User: The target is the HEPN domain-containing protein from Bacteroides fragilis, possibly only one domain of it. The binder is a 115-residue nanobody. Positions count straight along each chain as shown, not by an antibody numbering scheme.

Target sequence: MDKLKDKSDLNISAAEFMLEKNMYCSVCHPAYYSCLQLMKYYIKNKLDIDYEKQATDTSSTYHGDSHRYIITIIRQKLKESINKEVARVFDSQIKDLKNWRITSDYSHEDVNRDQCIDAIRIAKEIRKTITNNIKKQ

Starting nanobody: EVQLVESGGGLVQTGDSLRLSCAASGSISNIDFMAWFRQAPGKQRELVARVNDDGNIYYADFAKVRFTISRDTAKQTVYLQMSSLRPEDTAVYYCAVARKDKMYWGQGTQVTVSS

Backbone model:
């Protein structure tokens, strides 16, 4: 049973819970991974690239950079299926969220409540973009 | 691996300007961002500014008006132009690079601002 969507849903809830508890250093990580896991799930279930193929493509073409592989596939599908502007907004949003996750992992004092609120908002917008626009081909 | 070499620190007076440089070398493909952090005595390390791989820039509130981050992509070098320096800007300034979800740090360069 593919549980990746359930993990993705749990992560966005975890981000909201950590914000509620003023644990700001613990918000950006689950907010980002909720998006990444949802994308990975959609690549399998809407684009018919199973997890083994994703791993092989990551290793051979992306030199182990699975996050860049996943983001690139979704960005390209949005560009082809919707338009260039939707793809560009998605690309900017997910990269910014990724970079805040990295920053929070290595310097948690630099993440405040307002940034955490923005991270959750951006994550929810990304998740909605995926669910509304990535369709079975 | 990523190697980082900072330069440009020193002792200056209140109101002076200073430009920091940091050159990245080694395994430097697919950099997520380049950044400057600082650590004042007795304080935690804090972000000063970050330039993402797409060119988008983020500044800490204290840096927005007085500091400018820039990147020379050909040289893989990040700069921090600091203007109107104040004694509270005294800190060790660290260059940082994020690549493949890891953060690499320089050894830091001291900036001291006297009254």
């Amino acid at each position: 049973m593919d549980k990746l969507k359930d993990k993705s849903d749990l992560n966005i809830s975890a981000a909201e819970f950590m914000l509620e508890k003023n644990m700001y250093c613990s918000v950006c990580h689950p907010a980002y991974y909720s998006c990444l896991q949802l994308m990975k799930y959609y690549i399998k279930n809407k684009l018919d690239i199973d997890y083994e193929k994703q791993a092989t493509d990551t290793s051979s073409t992306y030199h182990g950079d699975s996050h860049r592989y996943i983001i690139t596939i979704i960005r390209q599908k949005l560009k082809e299926s919707i338009n260039k502007e939707v793809a560009r907004v998605f690309d900017s949003q997910i990269k910014d969220l990724k970079n805040w996750r990295i920053t929070s992992d290595y310097s948690h004092e630099d993440v405040n409540r307002d940034q955490c609120i923005d991270a959750i908002r951006i994550a929810k917008e990304i998740r909605k973009t995926i669910t509304n626009n990535i369709k079975k081909q | 691996e990523v190697q980082l070499v900072e330069s440009g620190g020193g002792l200056v007076q209140t109101g002076d300007s200073l430009r920091l440089s940091c050159a990245a070398s080694g395994s430097i493909s697919n950099i997520d961002f380049m950044a400057w952090f600082r650590q004042a005595p007795g304080k935690q390390r804090e972000l000063v500014a970050r330039v993402n791989d797409d060119g988008n820039i983020y500044y800490a509130d204290f840096a927005k008006v007085r500091f400018t981050i820039s990147r020379d992509t050909a040289k893989q070098t990040v700069y921090l132009q600091m203007s109107s320096l104040r004694p509270e800007d005294t800190a060790v300034y660290y260059c940082a690079v994020a690549r493949k979800d890891k953060m690499y740090w320089g050894q830091g360069t001291q900036v001291t601002v006297s009254s």

How does the starting design sit?

Reply: It lies mainly across target helices, with nearby loops at the edge. These structures and binding calls come from computation, not from experiments, so whether any design really binds is unknown.

In CDR1, D32 forms a salt bridge with the target's K98, F33 packs on the target's N99 and I102, and N30 lies against the target's R68. In CDR2, R50 pairs with the target's D96 and D53 with the target's K95, while Y58 packs on the target's W100 and hydrogen-bonds to its Q115. In CDR3, K100 hydrogen-bonds to the backbone of the target's H63, D101 pairs with the target's K98 and R101, and M103 packs on the target's Y106. This design is the first parent.

User: Take D32M in CDR1 together with Y58F in CDR2. What happens?

Reply: The pair is predicted to be severely damaging, so the parent stays. D32 had its salt bridge with the target's K98, and Y58 had W100 and Q115. The variant isn't placed with confidence, so its new contacts can't be read. A likely factor is that M32 has no negative charge to offer K98, though Y58F could contribute too.

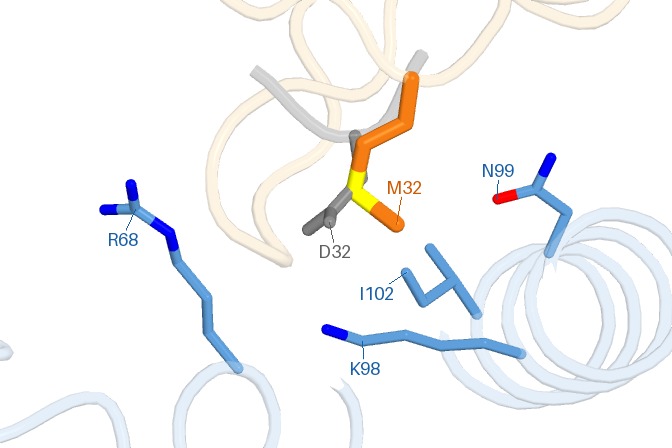
Close-up of D32M, with the old side chain gray, the new one orange and the target's R68, K98, N99 and I102 blue. In every panel, a dashed line is a polar contact in that particular model; the text counts only contacts that most of the models share.

User: What about F33L with Y58G?

Reply: This variant is predicted to impair binding badly, and the parent is kept. F33 sits on the target's N99 and I102, and Y58 on W100 with a hydrogen bond to Q115. No trustworthy placement comes back for the new residues. G58 has no side chain with which to replace the tyrosine's contacts, which probably hurts; the share due to F33L is unknown.

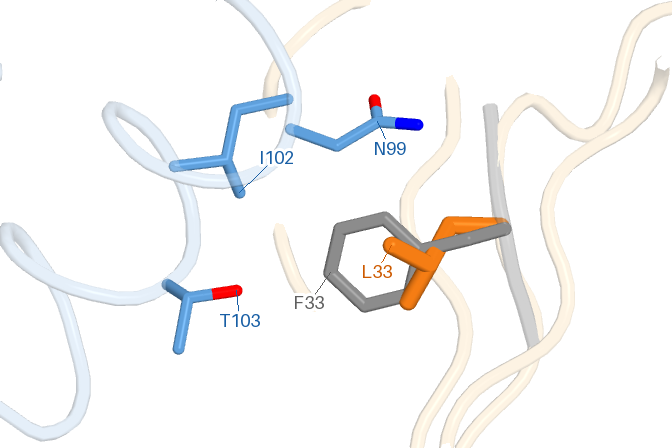
F33L laid onto the earlier design's pose, near the target's N99, I102 and T103.

User: Next, three swaps: I31E in CDR1, plus D53W and Y58S in CDR2.

Reply: Predicted affinity decreases sharply, and none of the three is carried forward. I31 has no steady target contact in the parent, whereas D53 pairs with the target's K95 and Y58 touches W100 and Q115. The variant's own interface is unresolved. W53 is large and uncharged, so it probably cannot replace the aspartate's pairing with K95, but the three swaps can't be separated.

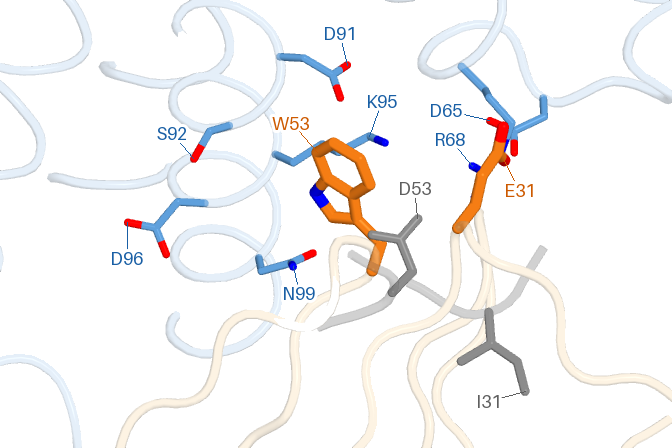
D53W and I31E laid onto the earlier design's pose, near the target's D65, R68, D91, S92, K95, D96 and N99.

User: And R50F with D53E, both in CDR2?

Reply: The predicted effect is strongly negative, so the parent is unchanged. R50 makes a salt bridge with the target's D96, a hydrogen bond to T103 and packing on N99 and W100; D53 pairs with K95. The model doesn't settle on a pose for the variant. F50 has no polar side-chain group to offer D96 or T103, a plausible cost. D53E keeps its negative charge, so lost charge there isn't the explanation.

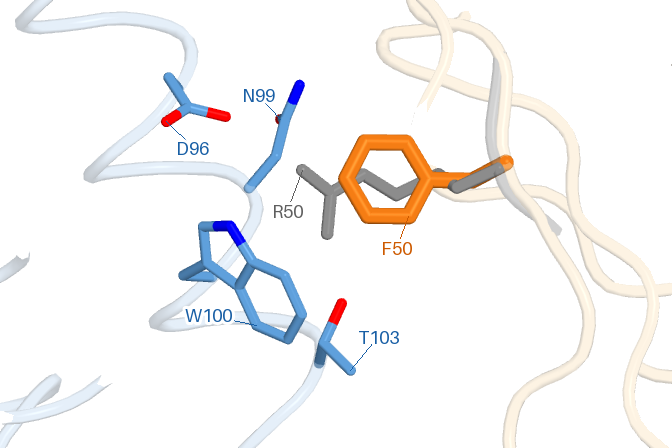
R50F laid onto the earlier design's pose, near the target's D96, N99, W100 and T103.

User: Now S29D in CDR1 with K100Q and M103L in CDR3.

Reply: This variant is predicted to be advantageous, and all three swaps pass into the new parent. Position 29 has no steady target contact before or after. K100's hydrogen bond to the backbone of H63 gives way to Q100 packing on the target's D65. M103 touched the target's Y106; L103 reaches both I102 and Y106. That wider nonpolar contact may help, but the swaps arrive together, so none can claim the gain.

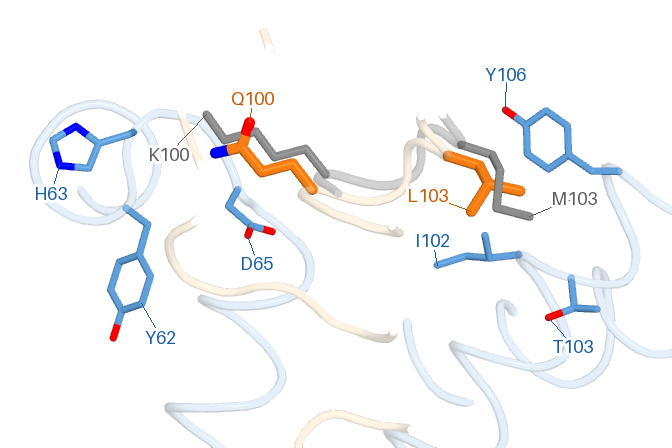
Close-up of K100Q and M103L near the target's Y62, H63, D65, I102, T103 and Y106.

User: On that parent, try N30Y in CDR1 and R50T in CDR2.

Reply: It is predicted to be highly damaging, and the parent stands. N30 packs on the target's R68, while R50 holds D96 by a salt bridge, hydrogen-bonds to T103 and packs on N99. Neither new residue is placed reliably. T50 is shorter and uncharged, so it cannot keep the arginine's salt bridge, but the contacts don't show which swap does the harm.

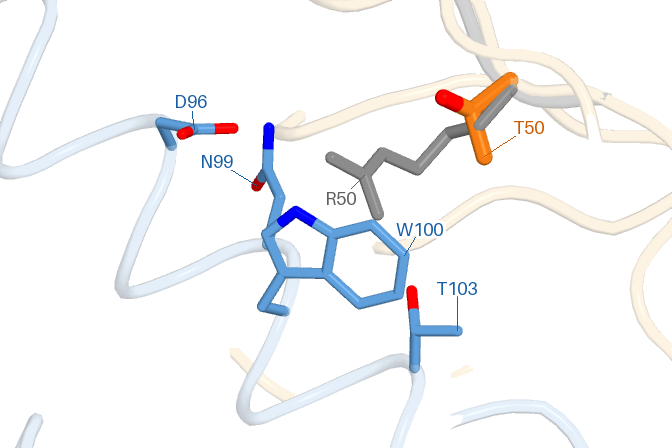
R50T laid onto the earlier design's pose, near the target's D96, N99, W100 and T103.

User: Then N30R and D32S in CDR1, with D54Y in CDR2?

Reply: Binding is predicted to suffer heavily, leaving the parent as it was. N30 lies against the target's R68, D32 pairs with K98, and D54 has no steady target contact. The new arrangement can't be read with confidence. R30 would bring a second positive charge up to R68, a probable source of repulsion, although D32S also removes a charge that K98 was using.

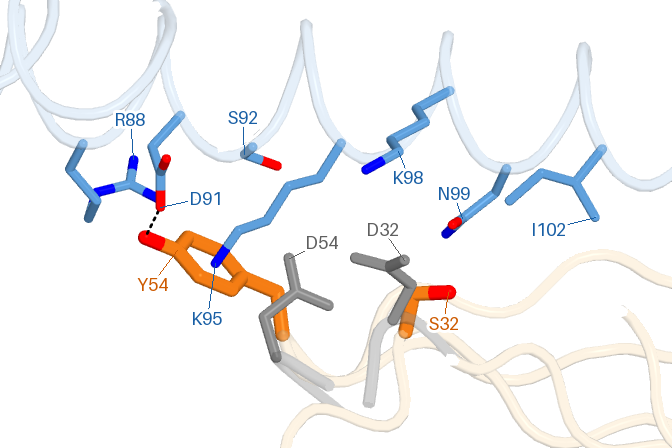
Close-up of D54Y and D32S near the target's R88, D91, S92, K95, K98, N99 and I102.

User: What does R50K do when D53G comes with it?

Reply: Predicted affinity drops by a large margin, so neither swap is kept. R50 has the same contacts with the target's D96, N99 and T103, while D53 is only marginally in touch with K95 in this parent. The variant has no dependable pose. K50 keeps the positive charge, so loss of charge at 50 can't be the reason. The contacts leave the size of the drop unexplained.

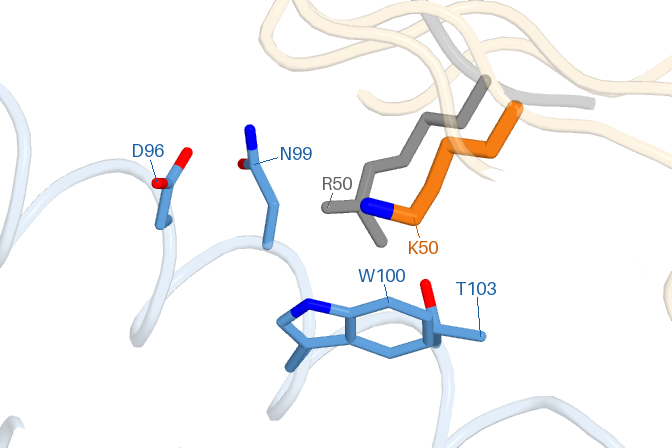
Close-up of R50K near the target's D96, N99, W100 and T103.

User: Consider Y58L in CDR2 with L103F in CDR3.

Reply: The pair is predicted to be very damaging, and the parent holds. Y58 packs on the target's W100, and L103 on I102 and Y106. Where the replacements would settle is uncertain. F103 is bulkier than leucine and may not fit the same space, but Y58L is an equally open suspect.

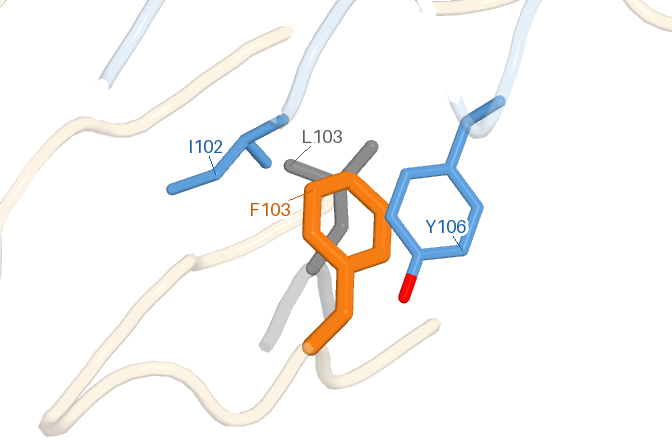
Close-up of L103F near the target's I102 and Y106.

User: How about D32Y in CDR1 with Q100E and L103M in CDR3?

Reply: A strongly negative effect is predicted, and the parent is retained. D32 pairs with the target's K98, Q100 packs on D65, and L103 covers I102 and Y106. The modelled complex gives no firm contacts for the new side chains. Y32 has no negative charge for K98, a likely loss, though the other two swaps may add to it.

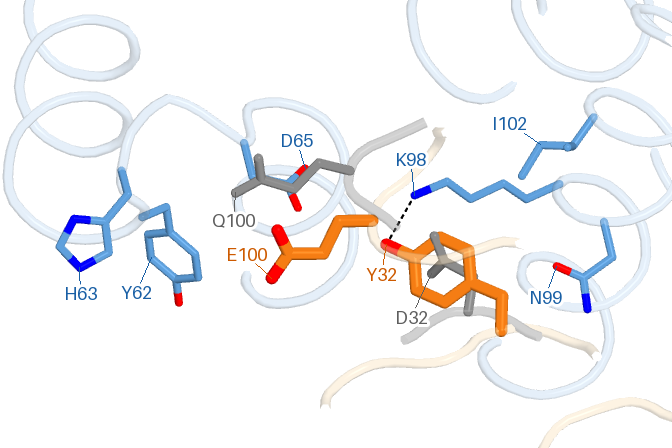
Close-up of D32Y and Q100E near the target's Y62, H63, D65, K98, N99 and I102.

User: Three swaps in CDR2: R50S, N52V and Y58R.

Reply: This variant is predicted to impair binding greatly, so the parent remains. R50 engages the target's D96, N99 and T103, N52 hydrogen-bonds to N99, and Y58 packs on W100. The replacements have no reliable placement. V52 cannot make the side-chain hydrogen bond that asparagine can, which may matter, but three contacting positions change at once.

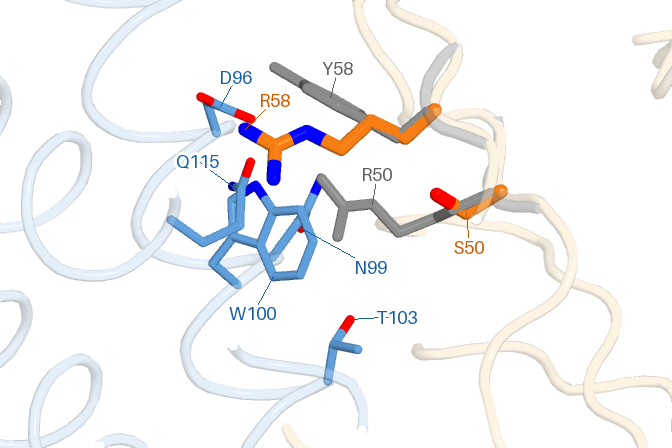
Y58R and R50S laid onto the earlier design's pose, near the target's D96, N99, W100, T103 and Q115.

User: R50T again, this time with D54L beside it in CDR2?

Reply: Predicted affinity increases, and both swaps join the parent. R50's salt bridge with the target's D96 and hydrogen bond to T103 are gone, but T50 hydrogen-bonds to N99 and packs on it. D54 had no steady contact; L54 now packs on D91, S92 and K95. N56 also gains hydrogen bonds to the target's S92 and D96, while Y58 leaves W100. The added packing at 54 may offset the lost salt bridge, though neither swap is tested alone.

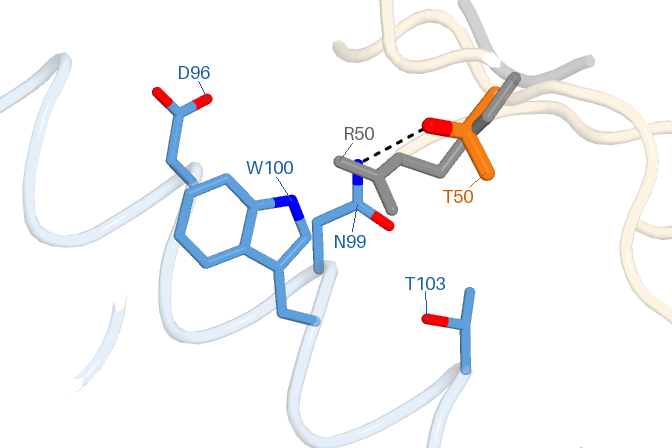
Close-up of R50T near the target's D96, N99, W100 and T103.

User: On the updated parent, F33I with Y58E?

Reply: It is predicted to be severely damaging, and neither swap is adopted. F33 packs on the target's N99, I102 and T103, and Y58 now packs on Q115 and hydrogen-bonds to it. No clear interface emerges for the variant. I33 lacks the aromatic ring, which may weaken that packing, but Y58E changes a second contact at the same time.

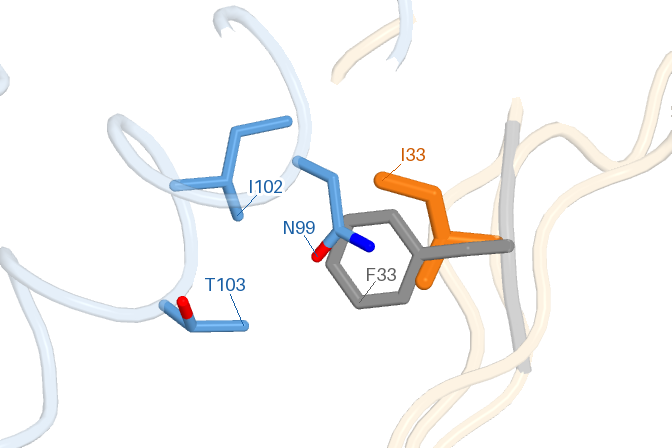
F33I laid onto the earlier design's pose, near the target's N99, I102 and T103.

User: T50Y in CDR2 with Q100E in CDR3?

Reply: The predicted effect is negative and large, so the parent is untouched. T50 hydrogen-bonds to the target's N99 and packs on it; Q100 packs on D65 and hydrogen-bonds to the backbone of H63. The new side chains can't be located with confidence. E100 would put a negative charge near D65, so repulsion is a fair inference, with the much larger Y50 a possible second problem.

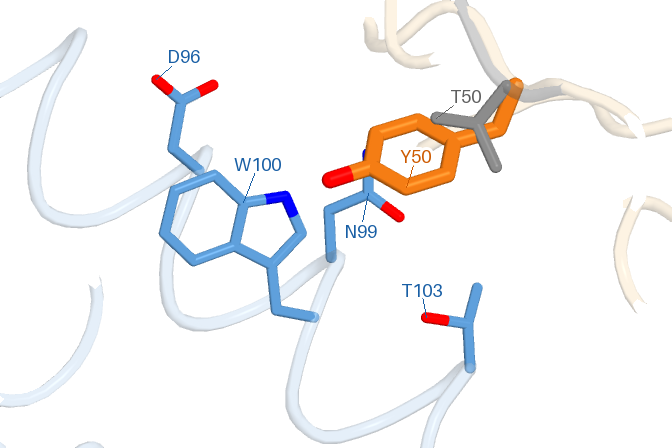
T50Y laid onto the earlier design's pose, near the target's D96, N99, W100 and T103.

User: And N30L with Q100R?

Reply: Binding is predicted to worsen greatly, and the parent is kept. N30 packs on the target's R68, and Q100 has its contacts with H63 and D65. The variant's pose is too uncertain to interpret. R100 would carry a positive charge near D65, which ought to suit it, so simple charge doesn't explain the result. N30L may be responsible, but nothing here isolates it.

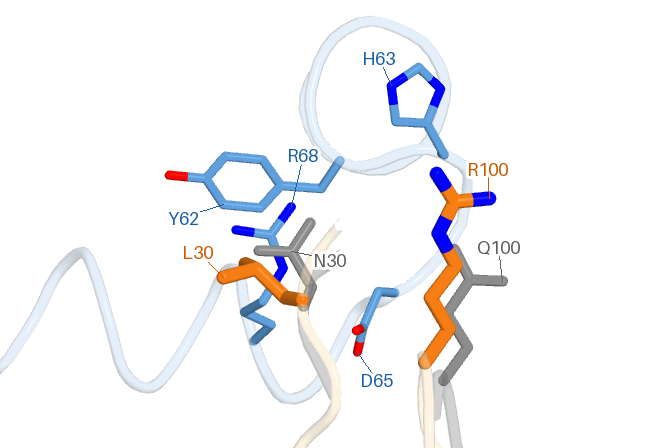
Q100R and N30L laid onto the earlier design's pose, near the target's Y62, H63, D65 and R68.

User: N30Y once more, now with N56R in CDR2?

Reply: This pair is predicted to improve binding, and both swaps enter the parent. Y30 still packs on the target's R68. N56 hydrogen-bonded to S92 and D96; R56 packs on both and forms a salt bridge with D96. Elsewhere, D29 gains a salt bridge with R68, while D32 comes close to the like-charged D65. The new charge pairing at 56 is a reasonable explanation, but N30Y may share the credit.

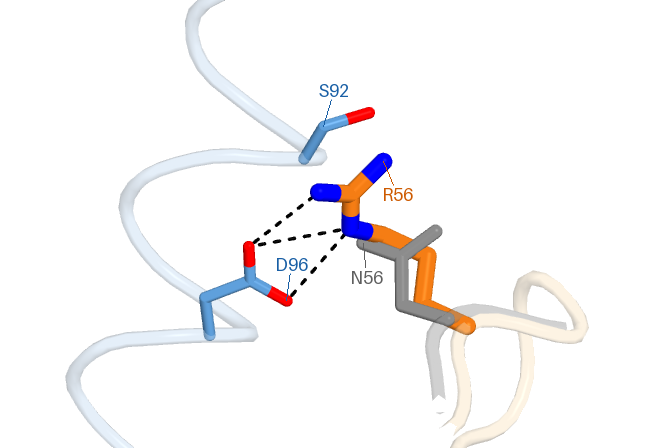
Close-up of N56R near the target's S92 and D96.

User: What if D32N and R56K go onto this parent?

Reply: Predicted affinity decreases markedly, so both are left out. This time the contacts are readable. N32 still packs on the target's K98 but loses the salt bridge; K56 keeps its salt bridge with D96 but no longer packs on S92. D29 also loses R68. The missing negative charge at 32 is the likeliest cost, though R56K isn't cleared.

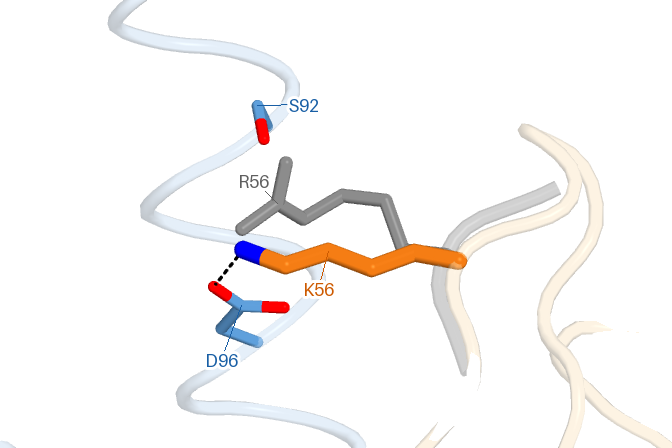
Close-up of R56K near the target's S92 and D96.

User: And I28L in CDR1 with L54N and R56S in CDR2?

Reply: The variant is predicted to be highly damaging, and the parent survives intact. Position 28 has no steady target contact either way. L54 packed on the target's D91, S92 and K95, but N54 only grazes S92 and K95. R56 had its salt bridge with D96, and S56 is left with a marginal touch. S56 has no charge to pair with D96, a probable loss alongside the weaker packing at 54. New contacts, including D32 with R68, evidently don't compensate in the prediction.

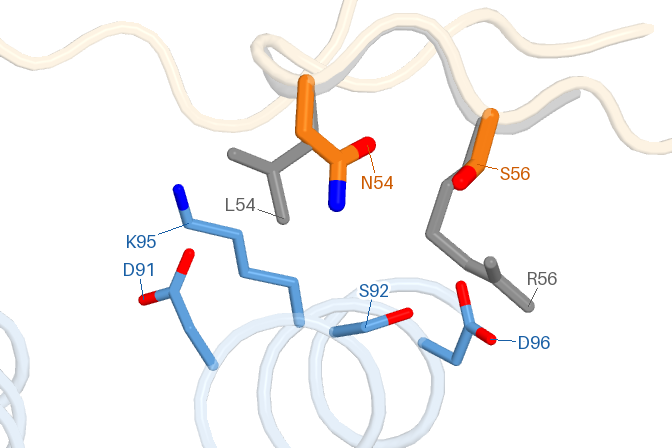
Close-up of L54N and R56S near the target's D91, S92, K95 and D96.

User: Which design is the overall best?

Reply: It is the parent that came from N30Y with N56R. It carries S29D, N30Y, R50T, D54L, N56R, K100Q and M103L, and its predicted binding is far better than the starting design's.

Best design: EVQLVESGGGLVQTGDSLRLSCAASGSIDYIDFMAWFRQAPGKQRELVATVNDLGRIYYADFAKVRFTISRDTAKQTVYLQMSSLRPEDTAVYYCAVARQDKLYWGQGTQVTVSS

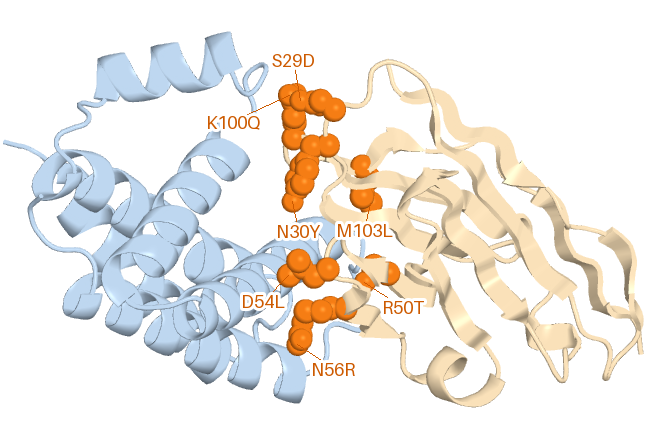
The whole final complex, target pale blue and binder pale orange, with the side chains that differ from the start as orange spheres.

User: So what does this target want from a binder?

Reply: The predictions favor matching a helical surface of mixed charge, with nonpolar packing at its center and edge.

For charge, they favor an acid at 32 facing the target's K98: M, S, Y and N all appear in heavily damaging variants, though always with other swaps. D53 serves K95 in a similar way, but its replacements are never tested alone, and even the charge-keeping E fails beside R50F. At 56, arginine suits D96; K and S fare badly in company. D29 can reach R68.

For packing, they favor F33 over N99, I102 and T103, L54 over D91, S92 and K95, and L103 against I102 and Y106. Doubt remains at 33, because L and I were tried only alongside changes to Y58. That tyrosine is best left alone: F, G, S, L, R and E all occur in failing combinations.

Some positions depend on their surroundings. T50 fails with N30Y in an earlier parent, yet succeeds beside L54; Y30 succeeds later beside R56. So a swap that fails in one background may deserve another test in a different one.

At 100, the polar, uncharged Q is favored, while E risks repulsion from D65 and R fails without a clear reason. Above all, avoid removing the acid at 32, and avoid changing several contacting residues at once if the aim is to learn which one matters.